# A nanobody against a MerR family regulator

A glutamate at the end of a helix was our landmark on the target, a MerR family transcriptional regulator from an unclassified Phenylobacterium. Our starting binder, a nanobody, met it with both charged and aromatic side chains. Every structure and outcome here came from computation, and none was measured in an experiment.

The target, possibly one domain of the protein: MSASPEFSLTQLSRTYGVTPRAIRHYDDVGLIKPHRNRANRRRLDLAERDRLLFILRLREAGLGLGEISRIVAVGRRHGPSEQLARACDALSDRIVDLECALPPKPASVEAAVSVLKALETEMAA

The starting nanobody: EVQLVESGGGLVQAGESLRLSCAASGSISRIYFMGWYRQPPGKQREGVAAISLSDHTWYAESVKGRFAISKANAKNTVYLQMNSLRPEDTAVYYCKVYDDYGGYWGQGTQVTVSS

Computed backbone of the complex, before any changes:
Amino acid sequence: MSASPEFSLTQLSRTYGVTPRAIRHYDDVGLIKPHRNRANRRRLDLAERDRLLFILRLREAGLGLGEISRIVAVGRRHGPSEQLARACDALSDRIVDLECALPPKPASVEAAVSVLKALETEMAA
Amino acid sequence: EVQLVESGGGLVQAGESLRLSCAASGSISRIYFMGWYRQPPGKQREGVAAISLSDHTWYAESVKGRFAISKANAKNTVYLQMNSLRPEDTAVYYCKVYDDYGGYWGQGTQVTVSS
């Protein structure tokens, strides 16, 4: 029987371009919940790896960790559909702020729109 | 193939009010941003007000406290209530929206405020 997949911080860093320090910080602030193996090293299961990827996507759009924490909390309490809806609301709010900023930040708007489009595509499927 | 239909512009006296409307129709995906811009005579187009999916709003400093943006839930319509109008508010007013496929502009509606 195969074991359930789990992922080391080094493996996640190599695969997704996130630093091990950033992953440890997300654990320290409660955004992800790794377990410890026999060597006392952090490991993520598949669910926590997917949560990390969701966090990284929102970070790419420029959301702060405080707001991401609230979105993740909605997901844990109310499920993935409500999490997605809350994330889309937050990205839409950010698009308003960026589009209307002085000076304008078009690259930042493009990043937020791209993430929001990806999330809306998932909801439509 | 999104179409924006603006209405509510016109000629008014200083101190009066107008309400602009912008309805989006056609092959619309979900709209993430609705906003109003204006172009005063001989000047560049400038942002006036904007609203998000969750009713988060932004206002230019020159209109804050006098103008109010709102939208009709799920009707793809945005409104601009313009109170205490001044001659400096004279401009062509444009609606802008973003959806999954990009940004769209209306054709504009003239607002003229006389003293």

Numbering ran sequentially along each chain, without an antibody scheme. That glutamate, target E99, formed a salt bridge with binder K96 and hydrogen bonds with binder Y37 and Y98. CDR2 lay along the same helix, while CDR1 and CDR3 also reached a second one, around target L116 to E120. Each design changed the binder and was compared with the parent sequence, the best one so far.

## L to Q at position 53

We began in CDR2, where L53 rested against target C88 and S92 and made a backbone hydrogen bond to S92. Changing it to Q was predicted to be detrimental to binding. Glutamine kept the S92 contacts and hydrogen-bonded to target D89, but it left C88, and binder F33 left target I95. The polar gain apparently did not repay the lost packing.

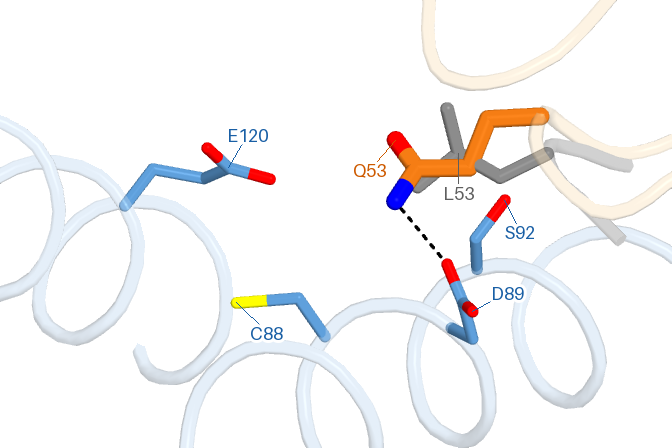
L to Q at position 53 near target C88, D89 and S92, with the old side chain gray, the new one orange and target residues blue. Each close-up shows one of several predicted models, with close polar atoms joined by dashes; the text goes by what most predictions agree on, which may be fewer bonds.

## L to Q at position 53 and D to G at position 55

This design again replaced the leucine touching target C88 and S92, and also changed CDR2's D55, which had no lasting target contact. The result was a predicted loss of affinity. The complex could not be placed reliably, but since glutamine alone had already fared worse, the glycine could not be singled out.

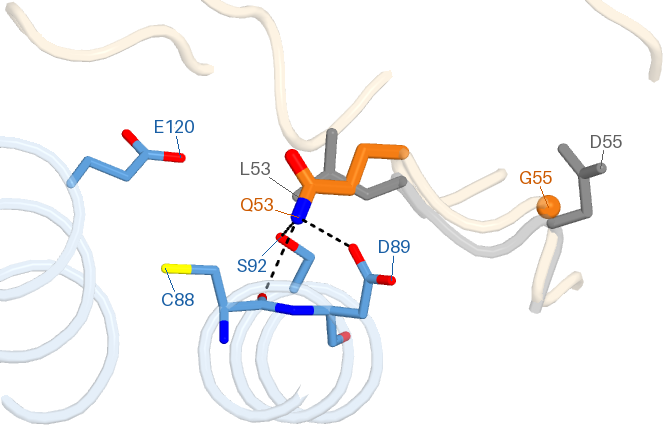
L to Q at position 53 and D to G at position 55, with target C88, D89 and S92.

## I to V at position 51 and H to K at position 56

Also in CDR2, I51 grazed target V96, while H56 lay against target D93 and V96 and hydrogen-bonded to D97. With valine and lysine in their places, predicted recognition was about equal to that of the parent sequence, which we kept. Valine still only brushed V96. Lysine stayed on D93, left V96 and formed a salt bridge with D97, perhaps an even trade.

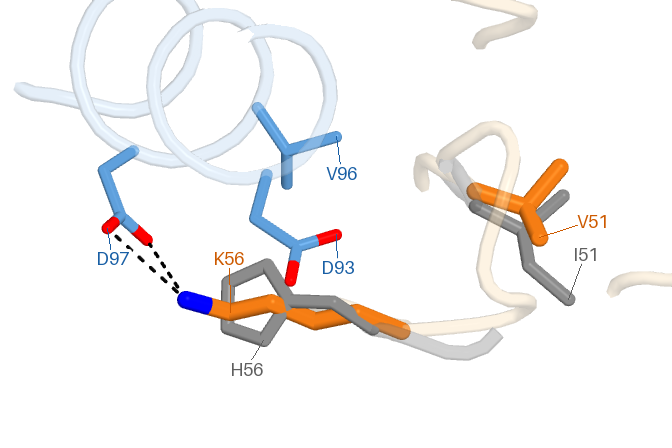
I to V at position 51 and H to K at position 56, with target D93, V96 and D97.

## A to L at position 50

At the start of CDR2, the small A50 hardly reached target V96 and C100. With leucine there, the computed binding outlook was positive, and this became the parent sequence. Leucine packed against target V96, E99 and C100, probably filling space that alanine had left empty. Binder D100 also gained a salt bridge with target K117, although binder Y32 and L53 lost their backbone hydrogen bonds to target S92, and binder S52 its packing on D93.

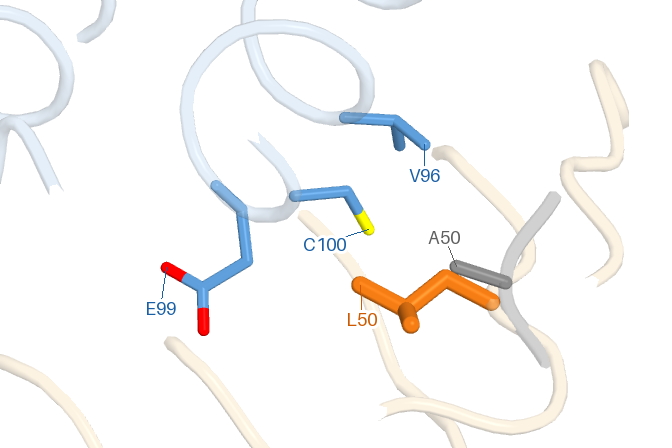
A to L at position 50, with target V96, E99 and C100.

## K to T at position 96

Here threonine replaced the CDR3 lysine that formed the salt bridge with target E99. This design was predicted to perform far worse than the parent sequence, and no dependable binding arrangement emerged. Threonine is short and uncharged, so losing the charge pair was the likely cause.

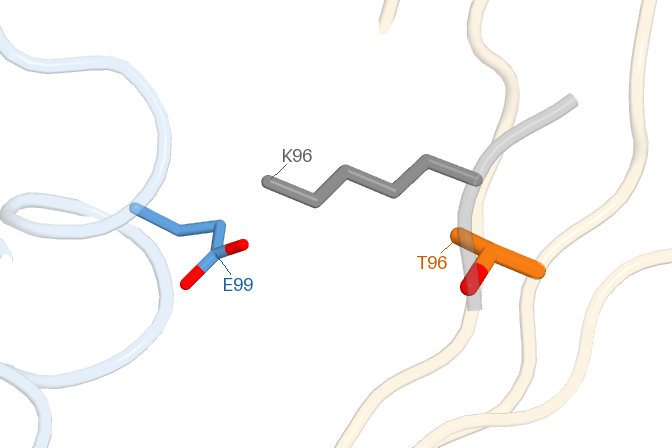
K to T at position 96, with target E99.

## Y to F at position 98

In the current parent sequence, CDR3's Y98 lay against target V109 and V113, no longer hydrogen-bonding to E99. Changed to F, it gave a design predicted to bind far more strongly, and we carried it forward. Phenylalanine packed against V113, and shedding the hydroxyl plausibly suited that nonpolar surface.

The neighbors adjusted too. Binder Y32 regained its backbone hydrogen bond to target S92 and moved from V113 to E120. Binder Y37 picked up target C100 as L50 let it go, and binder D100 lost its salt bridge.

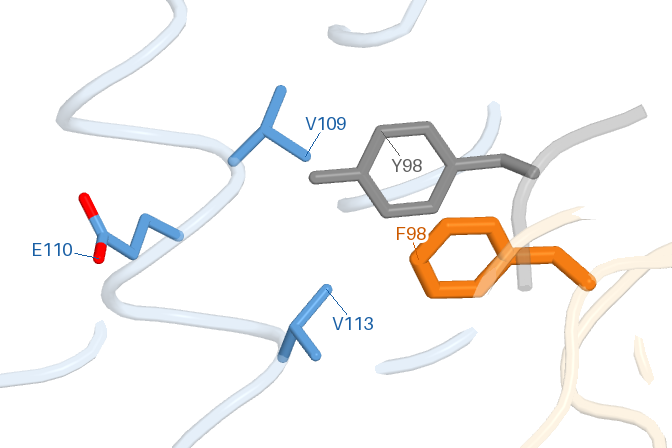
Y to F at position 98, with target V109, E110 and V113.

## H to Y at position 56

Back in CDR2, H56 touched target D93, V96 and D97, with a hydrogen bond to the last. Changing it to Y was predicted to be roughly neutral for binding, so the parent sequence stood. The nanobody, however, docked differently, with tyrosine against target C88 and D89 and hydrogen-bonded to D89's side chain and backbone. The tie therefore said little about tyrosine in histidine's original spot.

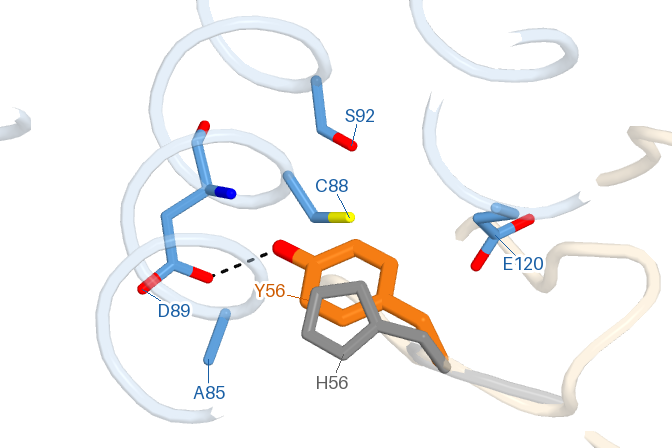
H to Y at position 56, with the old binder laid onto the new pose near target C88, D89 and S92.

## L to K at position 50 and W to M at position 58

Both CDR2 residues covered target V96, with L50 also touching target E99 and W58 touching target C100. Changing them to K and M brought a drop in predicted affinity. The binder shifted: lysine formed salt bridges with target D89 and D93 and hydrogen bonds to S92 and D89's backbone, while methionine lay against D89. Uncovering V96 may have been costly, though neither change was tried alone.

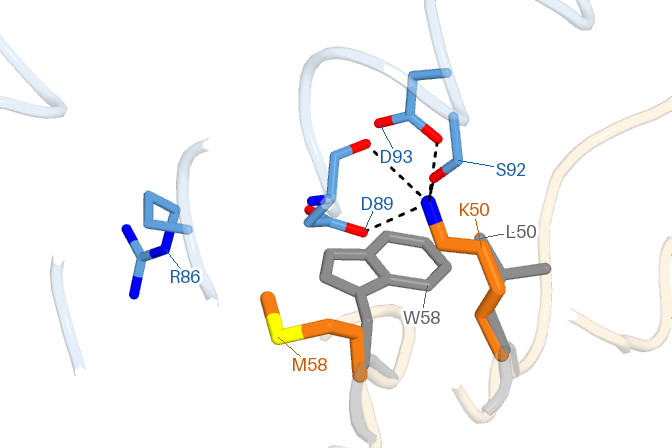
L to K at position 50 and W to M at position 58, with the old binder laid onto the new pose near target D89, S92 and D93.

## H to E at position 56 and K to Y at position 96

Binder H56 had been hydrogen-bonded to target D97, and binder K96 paired with target E99. With glutamate and tyrosine substituted, predicted recognition was far poorer than in the parent sequence. No trustworthy placement was found. The design removed the salt bridge and put a negative charge where target aspartates lay, and either could have hurt.

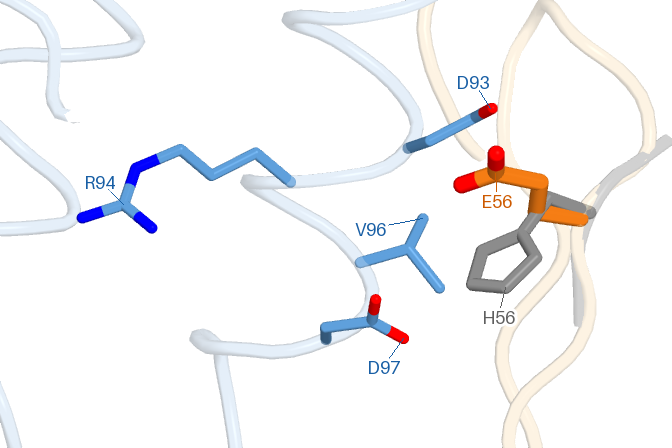
H to E at position 56, laid onto the earlier design's pose beside target D93, V96 and D97.

## S to D at position 52

CDR2's S52 nestled among target S92, D93 and V96, hydrogen-bonding to D93. For the change to D, the computed binding outlook was negative. The nanobody took another position, which left the aspartate against the like charge of target E120. Repulsion from D93 may have disfavored the original arrangement.

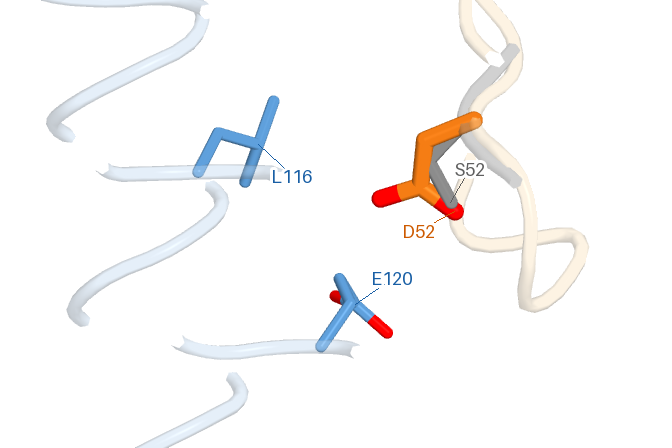
S to D at position 52, with the old binder laid onto the new pose near target L116 and E120.

## F to K at position 33 and K to T at position 96

CDR1's F33 covered target I95, V96 and E99, and binder K96 supplied E99's salt bridge. With lysine at 33 and threonine at 96, the design was expected to perform far worse than the parent sequence. Its docking was uncertain. The new lysine did not rescue the threonine change, already very damaging alone, so its own effect remained unknown.

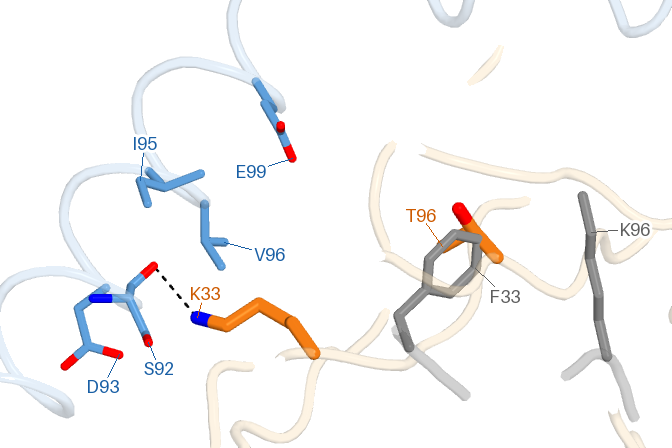
F to K at position 33 and K to T at position 96, with target I95, V96 and E99.

## K to P at position 96 and D to P at position 100

Within CDR3, K96 paired with target E99, and D100 made a backbone hydrogen bond to target K117. With prolines at both, the design was predicted to bind far less strongly. Binder P100 kept that hydrogen bond and packed against target K117 and E120, but P96 had no persistent contact. Among other shifts, binder F98 left target V113. The missing salt bridge was again a suspect, though prolines could also have distorted the loop.

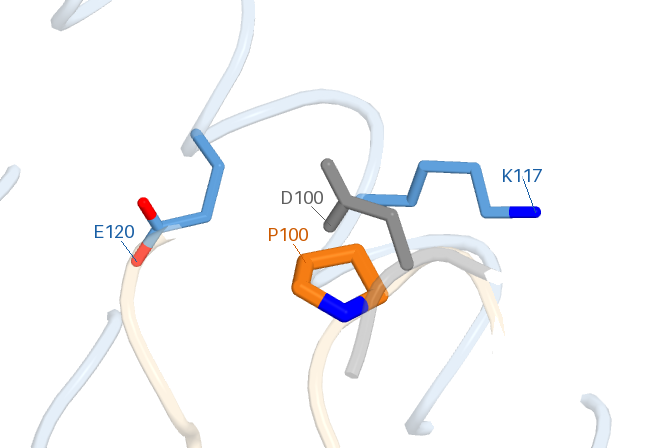
D to P at position 100, with target K117 and E120.

## L to F at position 50

Binder L50 sat against target V96 and E99. Enlarging it to F was predicted to be highly detrimental to binding. The ring kept both contacts and added target C100. Binder L53 and F98 gained packing, while Y32, Y37 and S52 lost some. These contacts did not explain so large a drop; perhaps the rigid ring crowded a space that suited leucine.

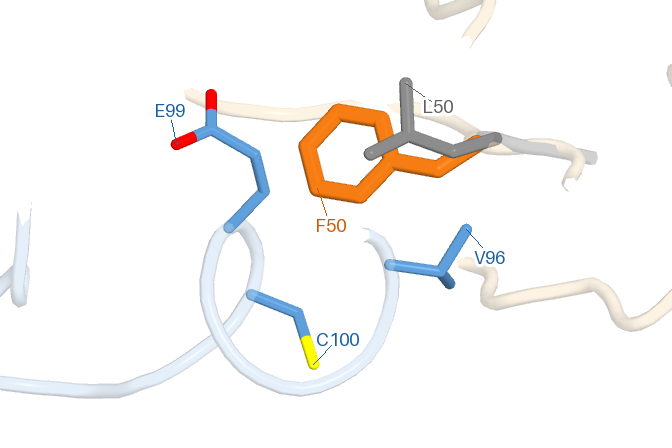
L to F at position 50, with target V96, E99 and C100.

## S to T at position 52

Binder S52 hydrogen-bonded to target D93, close against target S92 and V96. Changing it to T produced a large predicted loss of affinity, with no reliable model of the complex. Threonine retains a hydroxyl but adds a methyl group, so this spot was probably tight, which could also have counted against aspartate.

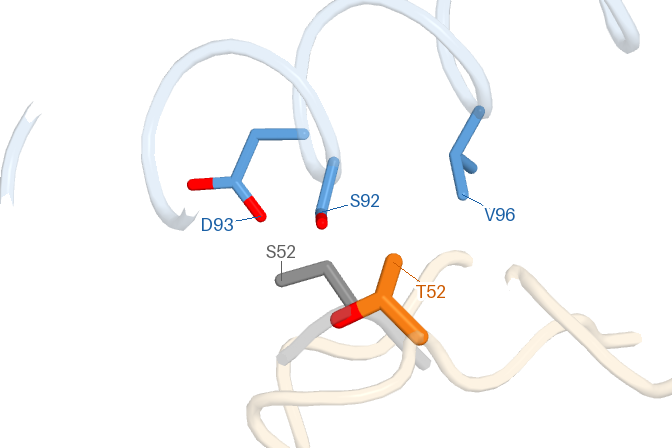
S to T at position 52, with target S92, D93 and V96.

## D to G at position 55 and D to K at position 100

Binder D55 had no regular target partner, and binder D100 made its backbone hydrogen bond to target K117. With glycine and lysine respectively, predicted recognition improved, and this became the parent sequence. Glycine stayed clear of the target, lysine packed against K117, and binder Y32 gained a hydrogen bond to target E120. Shedding negative charge may have helped against this acidic site, but neither change could be credited separately.

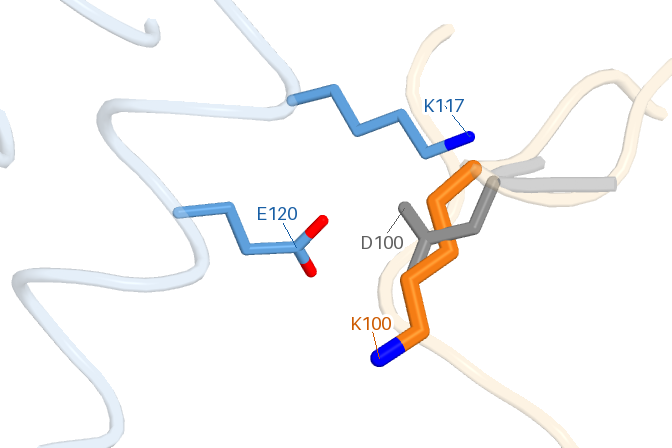
D to K at position 100, with target K117 and E120.

## R to S at position 30 and Y to R at position 101

CDR1's R30, initially paired with target E120, now only skimmed E120 and M123, while CDR3's Y101 made no sustained contact. With serine and arginine there, the computed binding outlook was about neutral, and we kept the parent sequence. Serine hydrogen-bonded to E120, and the new arginine found no steady partner.

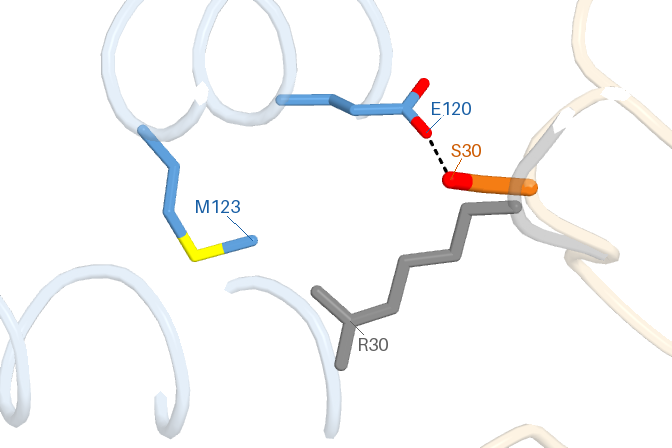
R to S at position 30, with target E120 and M123.

## R to S at position 30

This design changed only the arginine that brushed target E120 and M123. It was predicted to perform on par with the parent sequence and was not adopted. Serine again hydrogen-bonded to E120, apparently worth about as much as arginine's glancing contact. The comparison suggested that the change at 101 had mattered little.

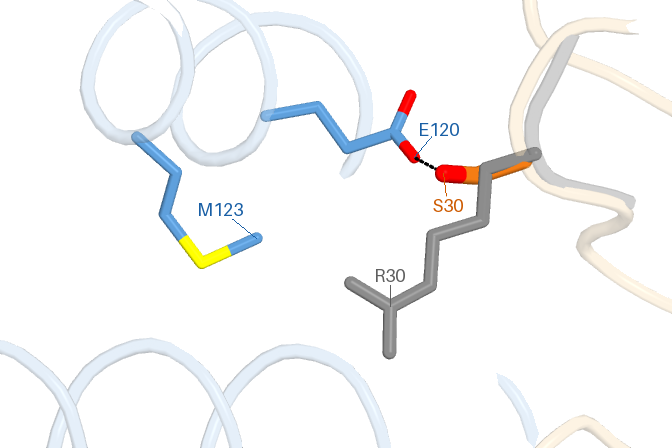
R to S at position 30 alone, with target E120 and M123.

## What the predictions favored

The best design carried A to L at position 50, D to G at position 55, Y to F at position 98 and D to K at position 100. It was predicted to bind far better than the start, with a confidently modelled interface.

Its sequence: EVQLVESGGGLVQAGESLRLSCAASGSISRIYFMGWYRQPPGKQREGVALISLSGHTWYAESVKGRFAISKANAKNTVYLQMNSLRPEDTAVYYCKVFDKYGGYWGQGTQVTVSS

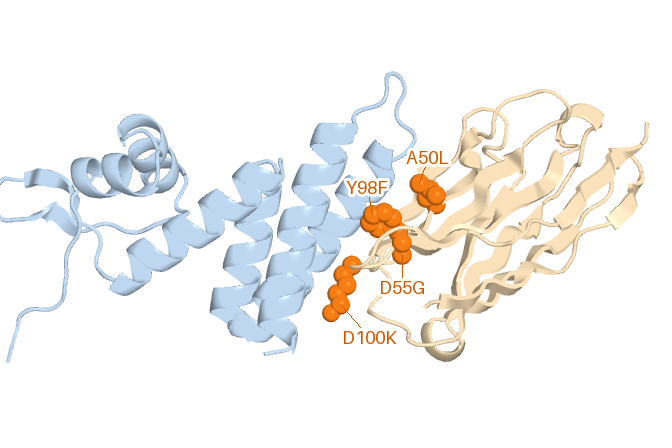
The final complex, with the target pale blue, the binder pale orange and side chains differing from the start as orange spheres.

The predictions favored lysine at binder position 96 to pair with target E99, supported by binder Y37; every design lacking that lysine fared far worse. Around target V96, the best design used binder F33, W58 and a leucine at 50, which beat both alanine and phenylalanine. Against target V113, phenylalanine was much preferred to tyrosine at 98.

Along the acidic helix, the models favored a small serine at binder position 52 and leucine over glutamine at 53, with S54 and H56 hydrogen-bonding to target D93 and D97. Binder Y32 linked the two helices. Positions 30 and 56 were more forgiving, and replacing the aspartates at 55 and 100 helped as a pair. The things to avoid were losing the E99 salt bridge, adding bulk beyond leucine at 50 or serine at 52, and placing negative charge beside the target's acidic residues.